Researcher: The binder covers a patch of helix, strand and loop on a DUF5615 domain-containing protein from Cyanophyceae.

The target sequence is: MIRLYLDEDSQDRSLLRALRARNIDAIAVQEPQTEGLIDVEQLRLATKQRRVLYSHNIGDFYQLHTEFIASGEKHSRIALLAQNYSVGEQVRAILEFISNKTAEEMESQLEFLSKYLRS

The starting design, a helical minibinder, is: QEEDERELRRKLRKLDREQDKLLKDFEDEIEDDDDDDDDDKELLAELQKMRKSAKKLARIVRSGGISLRRALELYKDNYEVFIDMVEARRRR

Predicted structure:
């Protein structure tokens, strides 16, 4: 099952609680090992822990993704969703993402989760 | 195979031009709006960052860091979200 790393901008306590109530393994930046990390350090930590990084900071993580491609550095995956979605919508998008992907086939990929909310 | 590559490069250039136009149109809309909305300026900064990063994909292809097909997929996904963000703001 895919495991998540919620970055500083995505660390909503209601979101984290809702994910954990559904038995989704998620950690947030406010836990002791992640406090104060910049974006590249967060992505590398998530990758070391074999977690998909979840973020609302589309511009910064898209840019970081292109830099990792250019350098050849790999990561476990980035999942992006713009701000302004409710906790319920975020949970729905994350659940659809998890149901359509496997954690064991880790490639340096970036995905936008808004596709799971379009209708 | 060279025909496929030429077609992929054409699609990439088209996405580049379309995203540039959409960004410029949105910048003009924000400048003409007398309502100084901080959310609009943040959205514009985010869109500018997305565009700048997407444009770098062509250089990465030339250096061999990514295939042309993968670069097109990343650019296309970026552009679709870019449109969604602009259209959501326009409906406000």
């Amino acid at each position: 099952m895919i495991r998540l790393y919620l970055d500083e901008d995505s660390q909503d306590r209601s979101l984290l609680r809702a994910l954990r109530a559904r038995n989704i393994d998620a950690i947030a930046v406010q836990e002791p090992q992640t406090e104060g990390l910049i974006d590249v350090e967060q992505l590398r930590l998530a990758t070391k822990q074999r977690r998909v990084l979840y973020s609302h900071n589309i511009g910064d993580f898209y840019q970081l993704h292109t830099e990792f491609i250019a350098s050849g550095e790999k990561h476990s995956r980035i999942a992006l969703l713009a701000q302004n979605y409710s906790v319920g919508e975020q949970v729905r998008a994350i659940l659809e993402f998890i149901s359509n992907k496997t954690a064991e086939e880790m490639e340096s990929q970036l995905e936008f989760l808004s596709k799971y909310l379009r209708s | 195979q060279e025909e496929d590559e030429r077609e992929l490069r054409r699609k990439l250039r088209k996405l580049d031009r379309e995203q540039d136009k959409l960004l410029k149109d949105f910048e003009d809309e924000i400048e003409d709006d007398d309502d100084d909305d901080d959310d609009d300026k943040e959205l514009l900064a985010e869109l500018q960052k997305m565009r700048k990063s997407a444009k770098k994909l062509a250089r990465i292809v030339r250096s061999g860091g990514i295939s042309l097909r993968r670069a097109l997929e990343l650019y296309k996904d970026n552009y679709e979200v870019f449109i969604d963000m602009v259209e959501a703001r326009r409906r406000r």

How do they meet?

Modeller: Every structure and outcome here is computed, not measured. On the binder's second helix, Met50 touches target Ile58, Ser53 touches target Tyr62 and Gln63, and Lys49 pairs with target Asp60. On its third helix, Asp77 and Val81 lie against target Phe112, and Asp84 pairs with target Arg118.

Researcher: What does N78V+A88R do? Both sit on the third helix, where Asn78 touches target Tyr62 and Ala88 has no lasting partner.

Modeller: The calculation favors this mutant, which becomes the running best. Val78 makes no stable contact, but Arg88 lies against target Tyr85 and hydrogen-bonds to the backbone of target Gln83. The binder shifts, bringing its Met50 onto target Tyr62 and Phe112. Arginine's reach may add an anchor, though neither swap is isolated.

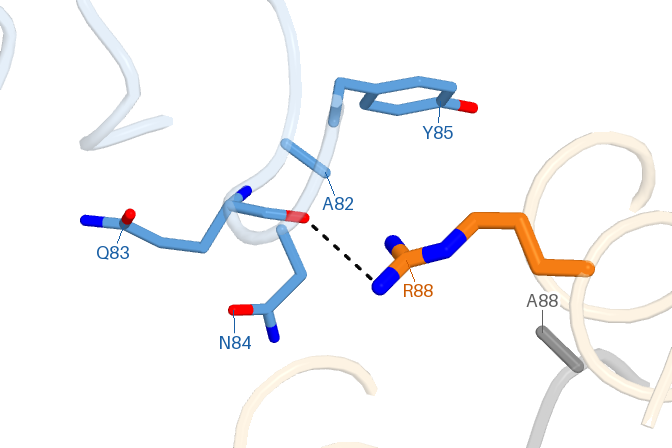
A88R near target Gln83 and Tyr85, with the old side chain gray, the new one orange and target residues blue. Only one of the repeated predictions is pictured each time, with dashes for its possible hydrogen bonds; the text follows the consensus of the predictions, so the two can differ.

Researcher: And D39A+L74I+D77Q? Binder Asp39 hydrogen-bonds to target Asn84. Binder Leu74 and Asp77 both bond to target Tyr62, and touch target Ile69 and Phe112 respectively.

Modeller: It is strongly disfavored. The binder shifts and all those hydrogen bonds disappear, although Ile74 still touches target Tyr62 and Gln77 target Phe112. Binder Leu57 also leaves target Ile69 and Ala70, so the cost may be spread widely.

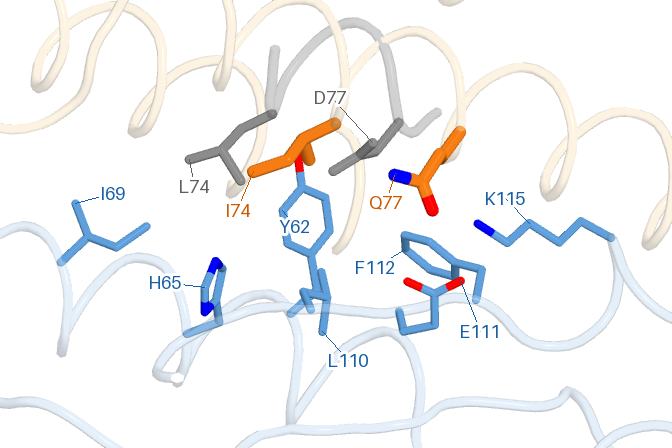
D77Q and L74I near target Tyr62, Ile69 and Phe112.

Researcher: What about M50F+R70H+D77W? Binder Met50 sits among target Ile58, Tyr62 and Phe112, binder Asp77 touches the same two rings, and binder Arg70 rests on target Ile69.

Modeller: The calculation strongly disfavors it and gives no reliable placement for the binder. Two bulky rings may overcrowd the center, but there are no dependable contacts to confirm that.

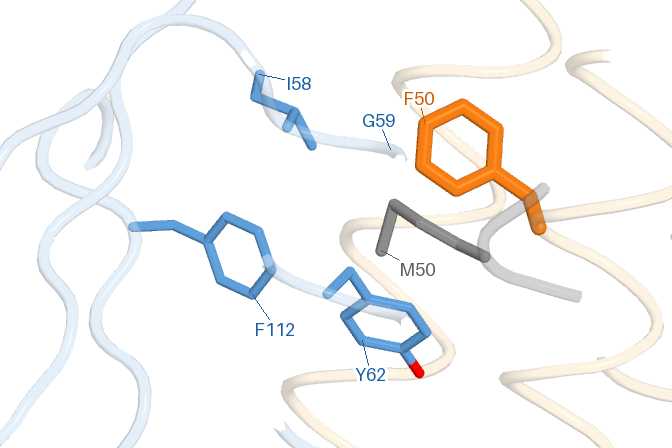
M50F with target Ile58, Tyr62 and Phe112.

Researcher: In K49R+L57A+R91D, binder Lys49 starts with a salt bridge to target Asp60, Leu57 covers target Ile69 and Ala70, and Arg91 grazes target Leu117. How does it fare?

Modeller: It is heavily disfavored. Arg49 keeps the salt bridge, Ala57 touches target Thr66 instead, and Asp91 has no lasting partner. Losing leucine's cover of a nonpolar patch is a plausible cause.

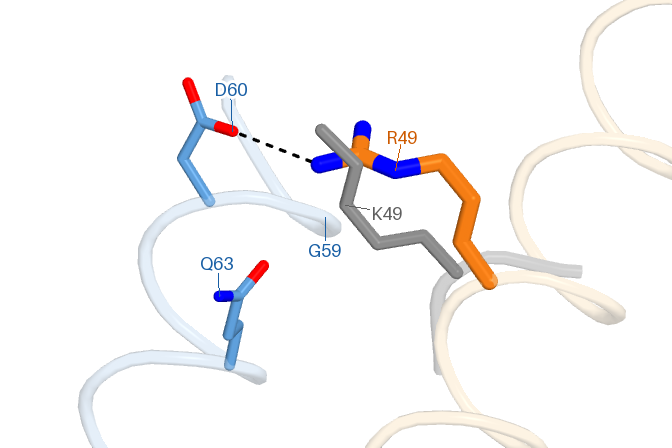
K49R near target Gly59, Asp60 and Gln63.

Researcher: How about E46R+Y75W+D77N? Binder Glu46 bonds to the backbone of target Gly59, Tyr75 skims target Tyr62, and Asp77 bonds to that tyrosine.

Modeller: This one is strongly disfavored too. Arg46 bonds to the backbone of target His56, Trp75 stays marginal, and Asn77 keeps only target Phe112. Acidic side chains often suit the exposed backbone amides at the start of a helix, where target Gly59 lies, so reversing that charge may hurt.

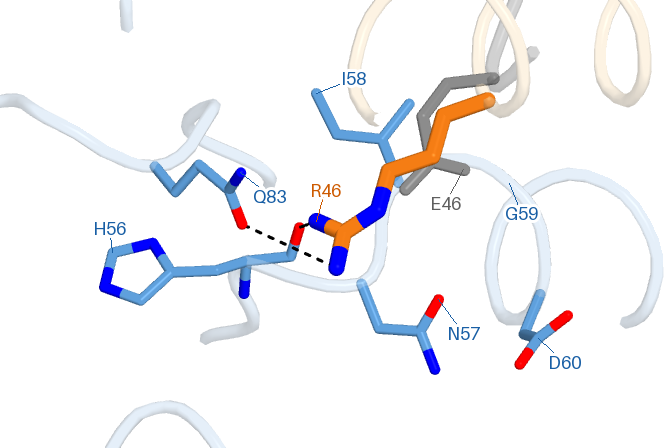
E46R near target His56, Ile58 and Gly59.

Researcher: Take D39N+E80D. Binder Asp39 bonds to target Asn84, while Glu80 touches target Phe112 and pairs with target Arg118.

Modeller: The calculation has no clear preference, so the running best stays. Asn39 keeps its hydrogen bond. The shorter Asp80 hardly reaches target Arg118, but binder Asp84 takes up the salt bridge, which may compensate.

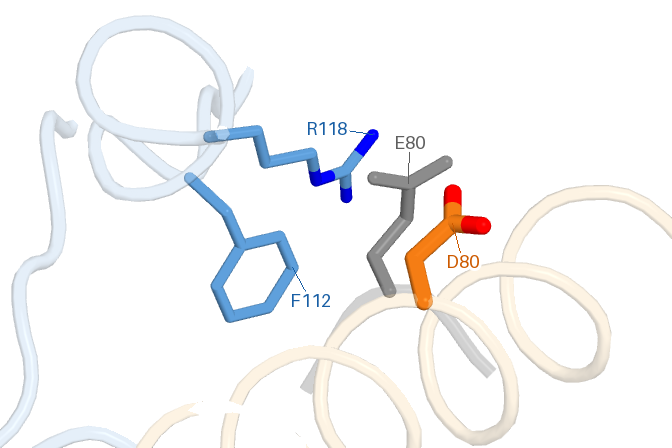
E80D beside target Phe112 and Arg118.

Researcher: And E18K+E46D? Binder Glu18, on the first helix, has no regular contact, and Glu46 bonds to the backbone of target Gly59.

Modeller: The pair is favored and carried forward. Lys18 has no partner either, while Asp46 nestles against target Ile58 and Gly59, and binder Asp84 gains a hydrogen bond to target Ser114. The shorter acid may fit the helix start better, though a longer-range charge effect from Lys18 is possible.

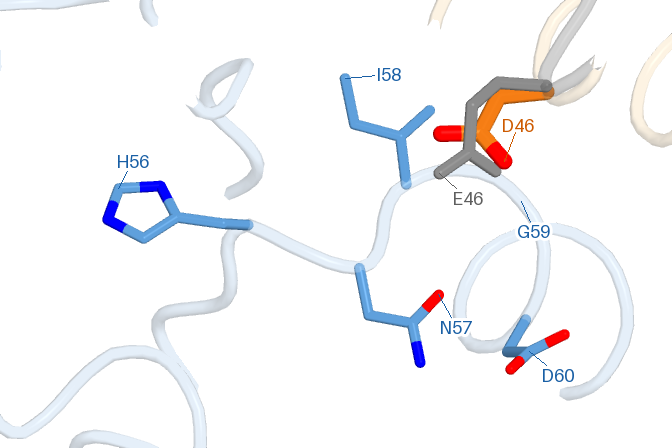
E46D near target Ile58, Gly59 and Asp60.

Researcher: What of D84E+R91Y? Binder Asp84 now engages target Ser114 and Arg118, and Arg91 brushes target Ser119.

Modeller: The calculation disfavors it. Glu84 still touches target Ser114 but loses both the hydrogen bond and the salt bridge, and Tyr91 finds no stable contact. Side-chain length seems to matter at binder position 84, even with the charge preserved.

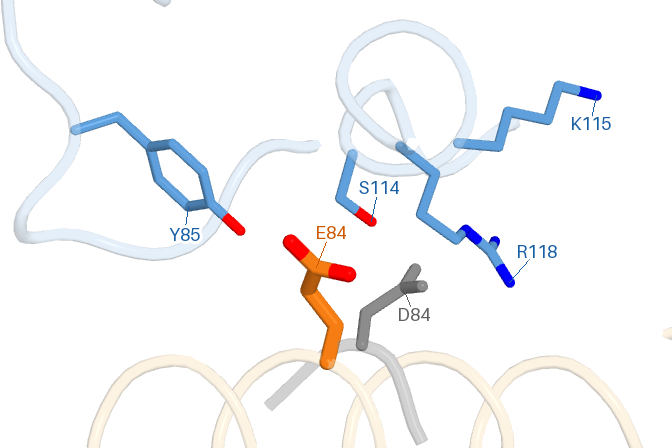
D84E near target Ser114 and Arg118.

Researcher: Consider L43I+L74V+R88F. Binder Leu43 touches target Ala82, Leu74 touches target Tyr62 and Thr66, and Arg88 engages target Asn84, Tyr85 and Glu89.

Modeller: It is disfavored by a wide margin. Ile43 and Phe88 lose hold of the target, and Val74 keeps only target Tyr62. Phenylalanine cannot supply arginine's hydrogen bond or salt bridge, which probably contributes.

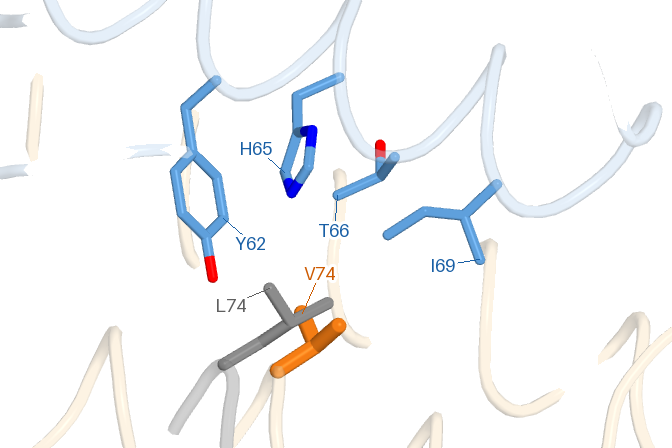
L74V near target Tyr62, His65 and Thr66.

Researcher: What happens with E5D+M85E? Neither Glu5 nor Met85 of the binder has a consistent contact.

Modeller: It comes out about level and is not kept. Asp5 remains unengaged, while Glu85 touches target Ala82 and hydrogen-bonds to target Tyr85. Losses nearby, including binder Leu43 leaving target Ala82, may cancel the gain.

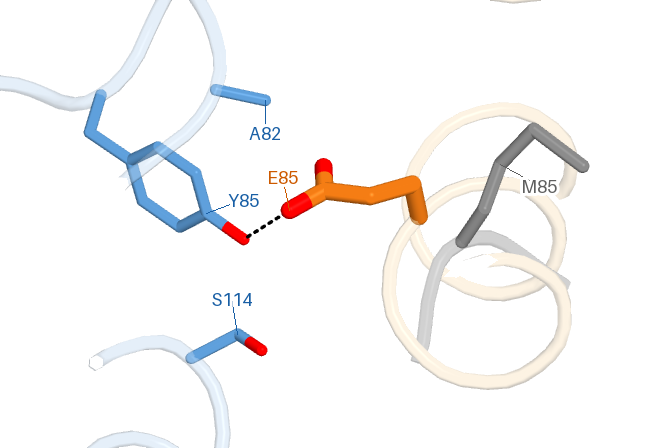
M85E near target Ala82 and Tyr85.

Researcher: And D39F+V81F? Binder Asp39 rests on target Asn84, and Val81 on target Phe112.

Modeller: It is neither favored nor disfavored, so the running best stands. Phe39 only grazes the target loop, while Phe81 spans target Ile58 and Phe112. That extra packing may be offset elsewhere, as binder Asp77 leaves target Tyr62.

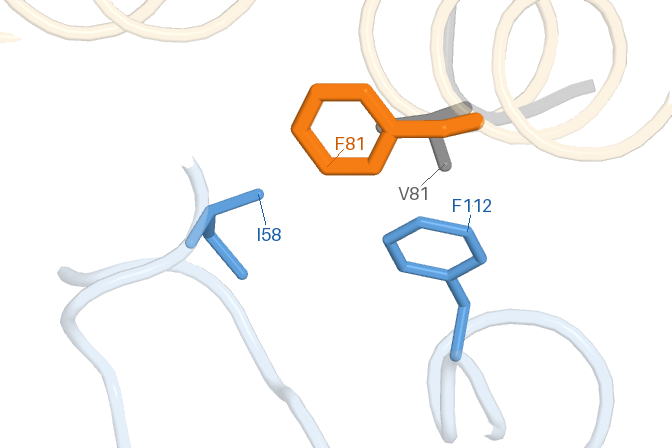
V81F with target Ile58 and Phe112.

Researcher: How does M50L+R70Y+D77G fare? Binder Met50 touches target Ile58, Tyr62 and Phe112, Arg70 touches target Ile69, and Asp77 meets both target rings.

Modeller: The calculation strongly disfavors it. The binder shifts, Leu50 misses target Phe112, and Gly77 scarcely reaches it, although Tyr70 bonds to target His65 and Leu110. Glycine removes a side chain and tends to destabilize helices, making it a reasonable suspect.

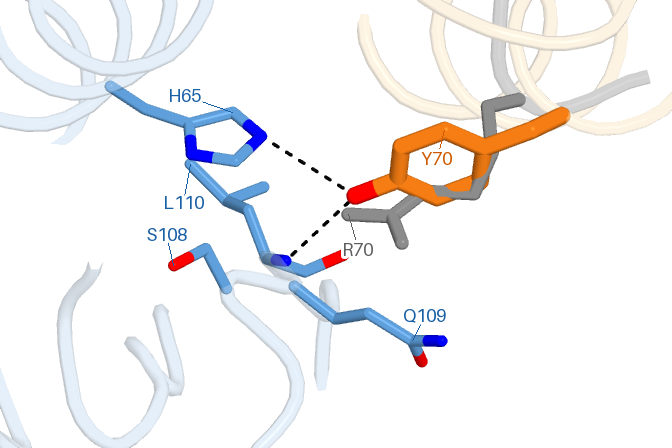
R70Y near target His65, Gln109 and Leu110, with the old binder laid onto the new pose.

Researcher: What about S53A+R70I+D84L? Binder Ser53 touches target Thr66, Arg70 touches target Ile69, and Asp84 bonds to target Ser114 and Arg118.

Modeller: It is disfavored. Ala53 and Ile70 keep their partners, with Ala53 adding target Gln63, but Leu84 merely leans on target Ser114. The likeliest cost is the lost polar pairing, which leucine cannot provide.

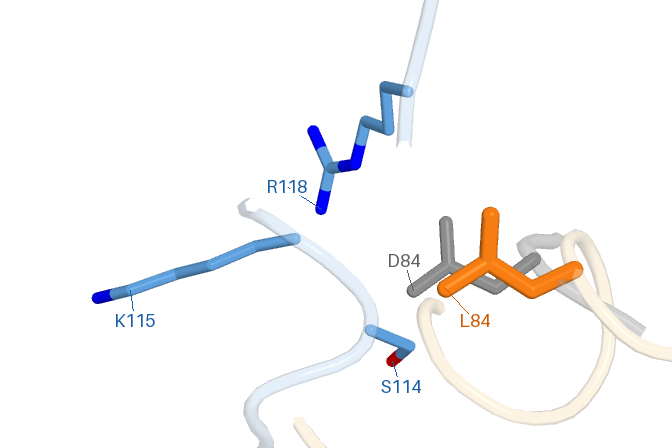
D84L near target Ser114, Lys115 and Arg118.

Researcher: Then M50Y+L74R+R91K? Binder Met50 fills the space among target Ile58, Tyr62 and Phe112, Leu74 lies on target Tyr62 and Thr66, and Arg91 skims target Ser119.

Modeller: It is strongly disfavored, with no trustworthy arrangement of the complex. Both mutants with an aromatic residue at binder position 50 end this way, suggesting limited room, though placing a charge at 74 could also hurt.

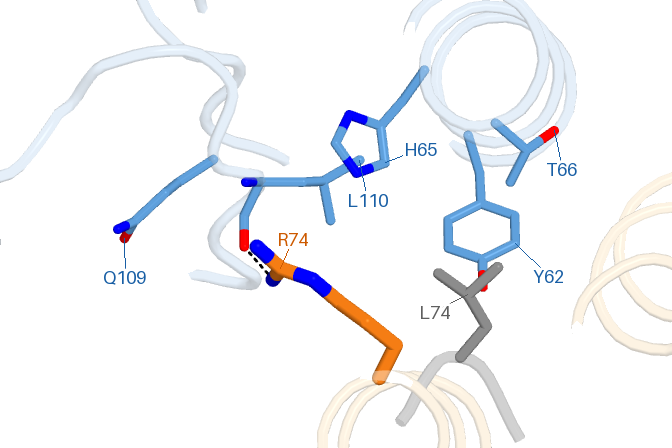
L74R with target Tyr62, His65 and Thr66.

Researcher: And D39F+M85E together? Binder Asp39 touches target Asn84, while Met85 has no regular partner.

Modeller: The calculation rates it about even, and neither swap is kept. Phe39 lies on target Gln83 and Asn84, and Glu85 again bonds to target Tyr85. Contacts added along this loop seem to trade against others, such as binder Leu43 on target Ala82.

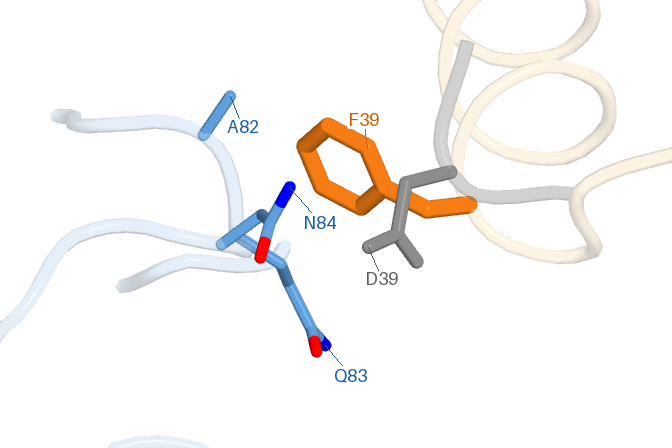
D39F near target Ala82, Gln83 and Asn84.

Researcher: What does D84W+R88T do? Binder Asp84 bonds to target Ser114 and Arg118, and Arg88 reaches target Asn84, Tyr85 and Glu89.

Modeller: It is heavily disfavored. Trp84 spreads over target Tyr85, Ser114 and Arg118, while Thr88 hardly reaches the tyrosine. Both positions lose their hydrogen bonds and salt bridges, and bulk apparently cannot replace them.

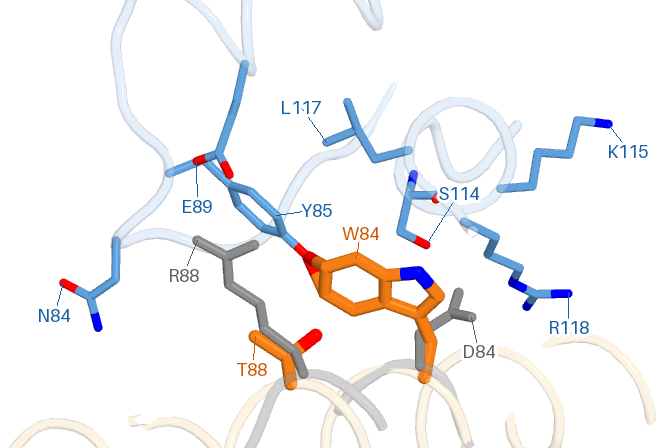
D84W and R88T near target Tyr85, Glu89, Ser114 and Arg118.

Researcher: How about D77E+D84N? Binder Asp77 meets target Tyr62 and Phe112, and Asp84 has its salt bridge to target Arg118.

Modeller: The calculation disfavors the pair. Glu77 keeps only target Phe112. Asn84 hydrogen-bonds to target Ser114 and Arg118 but lacks the charge for a salt bridge. That suggests charge matters here, although the longer acid at 77 may share the blame.

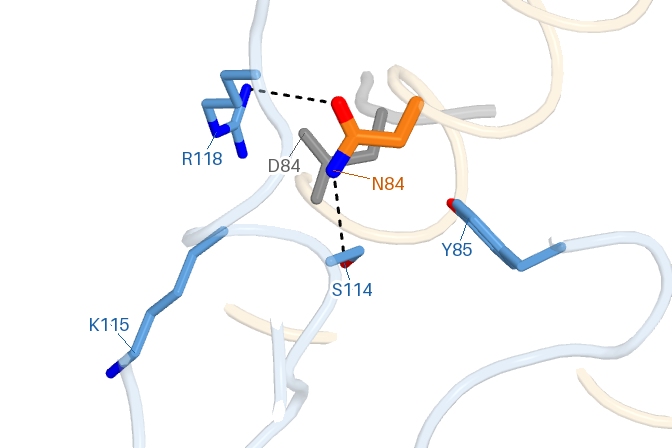
D84N near target Ser114 and Arg118.

Researcher: Take M50L+A54N+V81F. Binder Met50 touches target Ile58, Tyr62 and Phe112, Ala54 has no stable contact, and Val81 touches target Phe112.

Modeller: It is favored and becomes the running best. Leu50 keeps methionine's partners, Asn54 hydrogen-bonds to target Tyr62, and Phe81 reaches target Ile58, Ala82 and Phe112. A better-filled nonpolar center with a polar partner for the tyrosine may explain it. M50L and V81F also appear in mutants that bring no gain, so no single swap can take the credit.

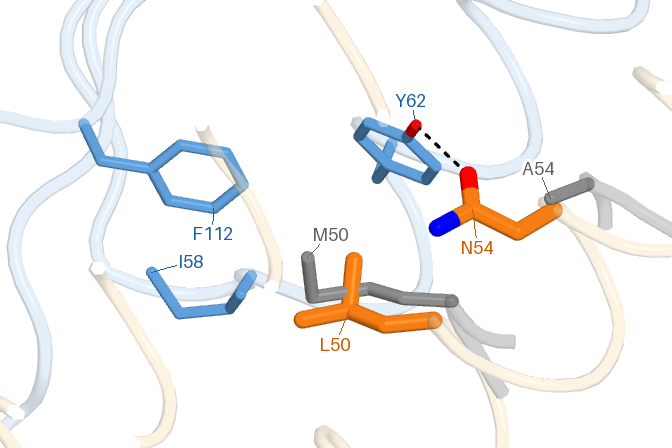
M50L and A54N with target Ile58, Tyr62 and Phe112.

Researcher: And D46N+R88M? Binder Asp46 touches target Ile58 and bonds to the backbone of target Gly59. Binder Arg88 lies on target Tyr85 and bonds to the backbone of target Gln83.

Modeller: This mutant is disfavored. Asn46 keeps its hydrogen bond but loses its packing, while Met88 touches target Asn84 and Tyr85 without bonding to the backbone. Either loss could be responsible.

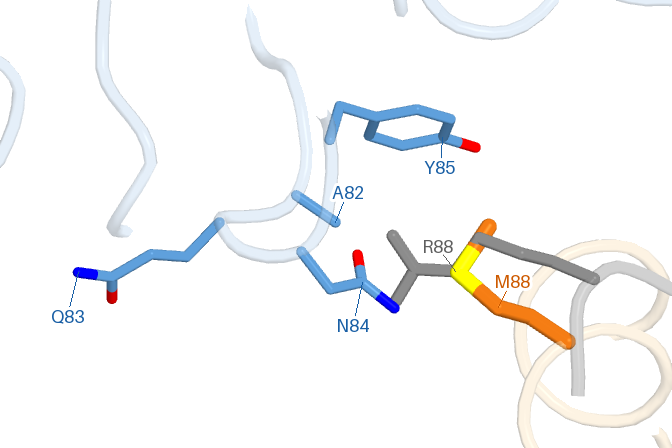
R88M near target Gln83, Asn84 and Tyr85.

Researcher: Which design is best overall?

Modeller: The one carrying E18K+E46D+M50L+A54N+N78V+V81F+A88R. The calculation strongly favors it over the start and predicts its interface confidently.

Its sequence is: QEEDERELRRKLRKLDRKQDKLLKDFEDEIEDDDDDDDDDKELLADLQKLRKSNKKLARIVRSGGISLRRALELYKDVYEFFIDMVERRRRR

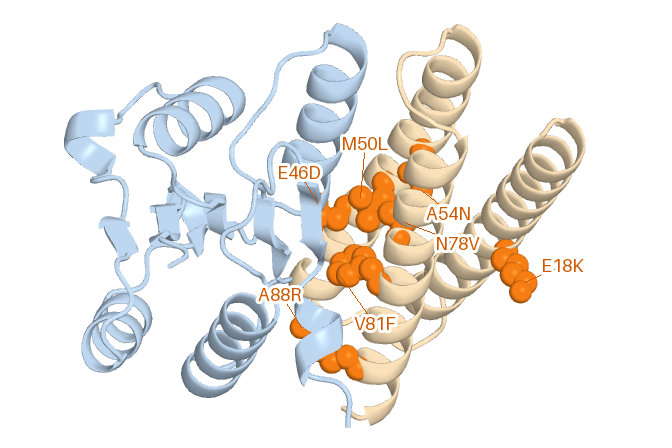
The whole final complex, with the target pale blue, the binder pale orange and side chains that differ from the start as orange spheres.

Researcher: So what does this target want from a binder?

Modeller: The predictions favor close nonpolar packing around target Ile58, Tyr62 and Phe112, supplied by binder Leu50, Val78 and Phe81, with binder Asn54 bonding to the tyrosine. Around that center they favor polar groups of suitable reach: binder Asp46 at target Gly59, Asp84 at target Ser114 and Arg118, and the long Arg88 along the target loop from Gln83 to Tyr85. Binder positions 39 and 85 look more forgiving.

They disfavor mutants that put an aromatic ring at binder position 50, shrink its Leu57, or replace its Leu74, Asp77, Asp84 or Arg88. Those swaps always come with others, so each position's role remains an inference.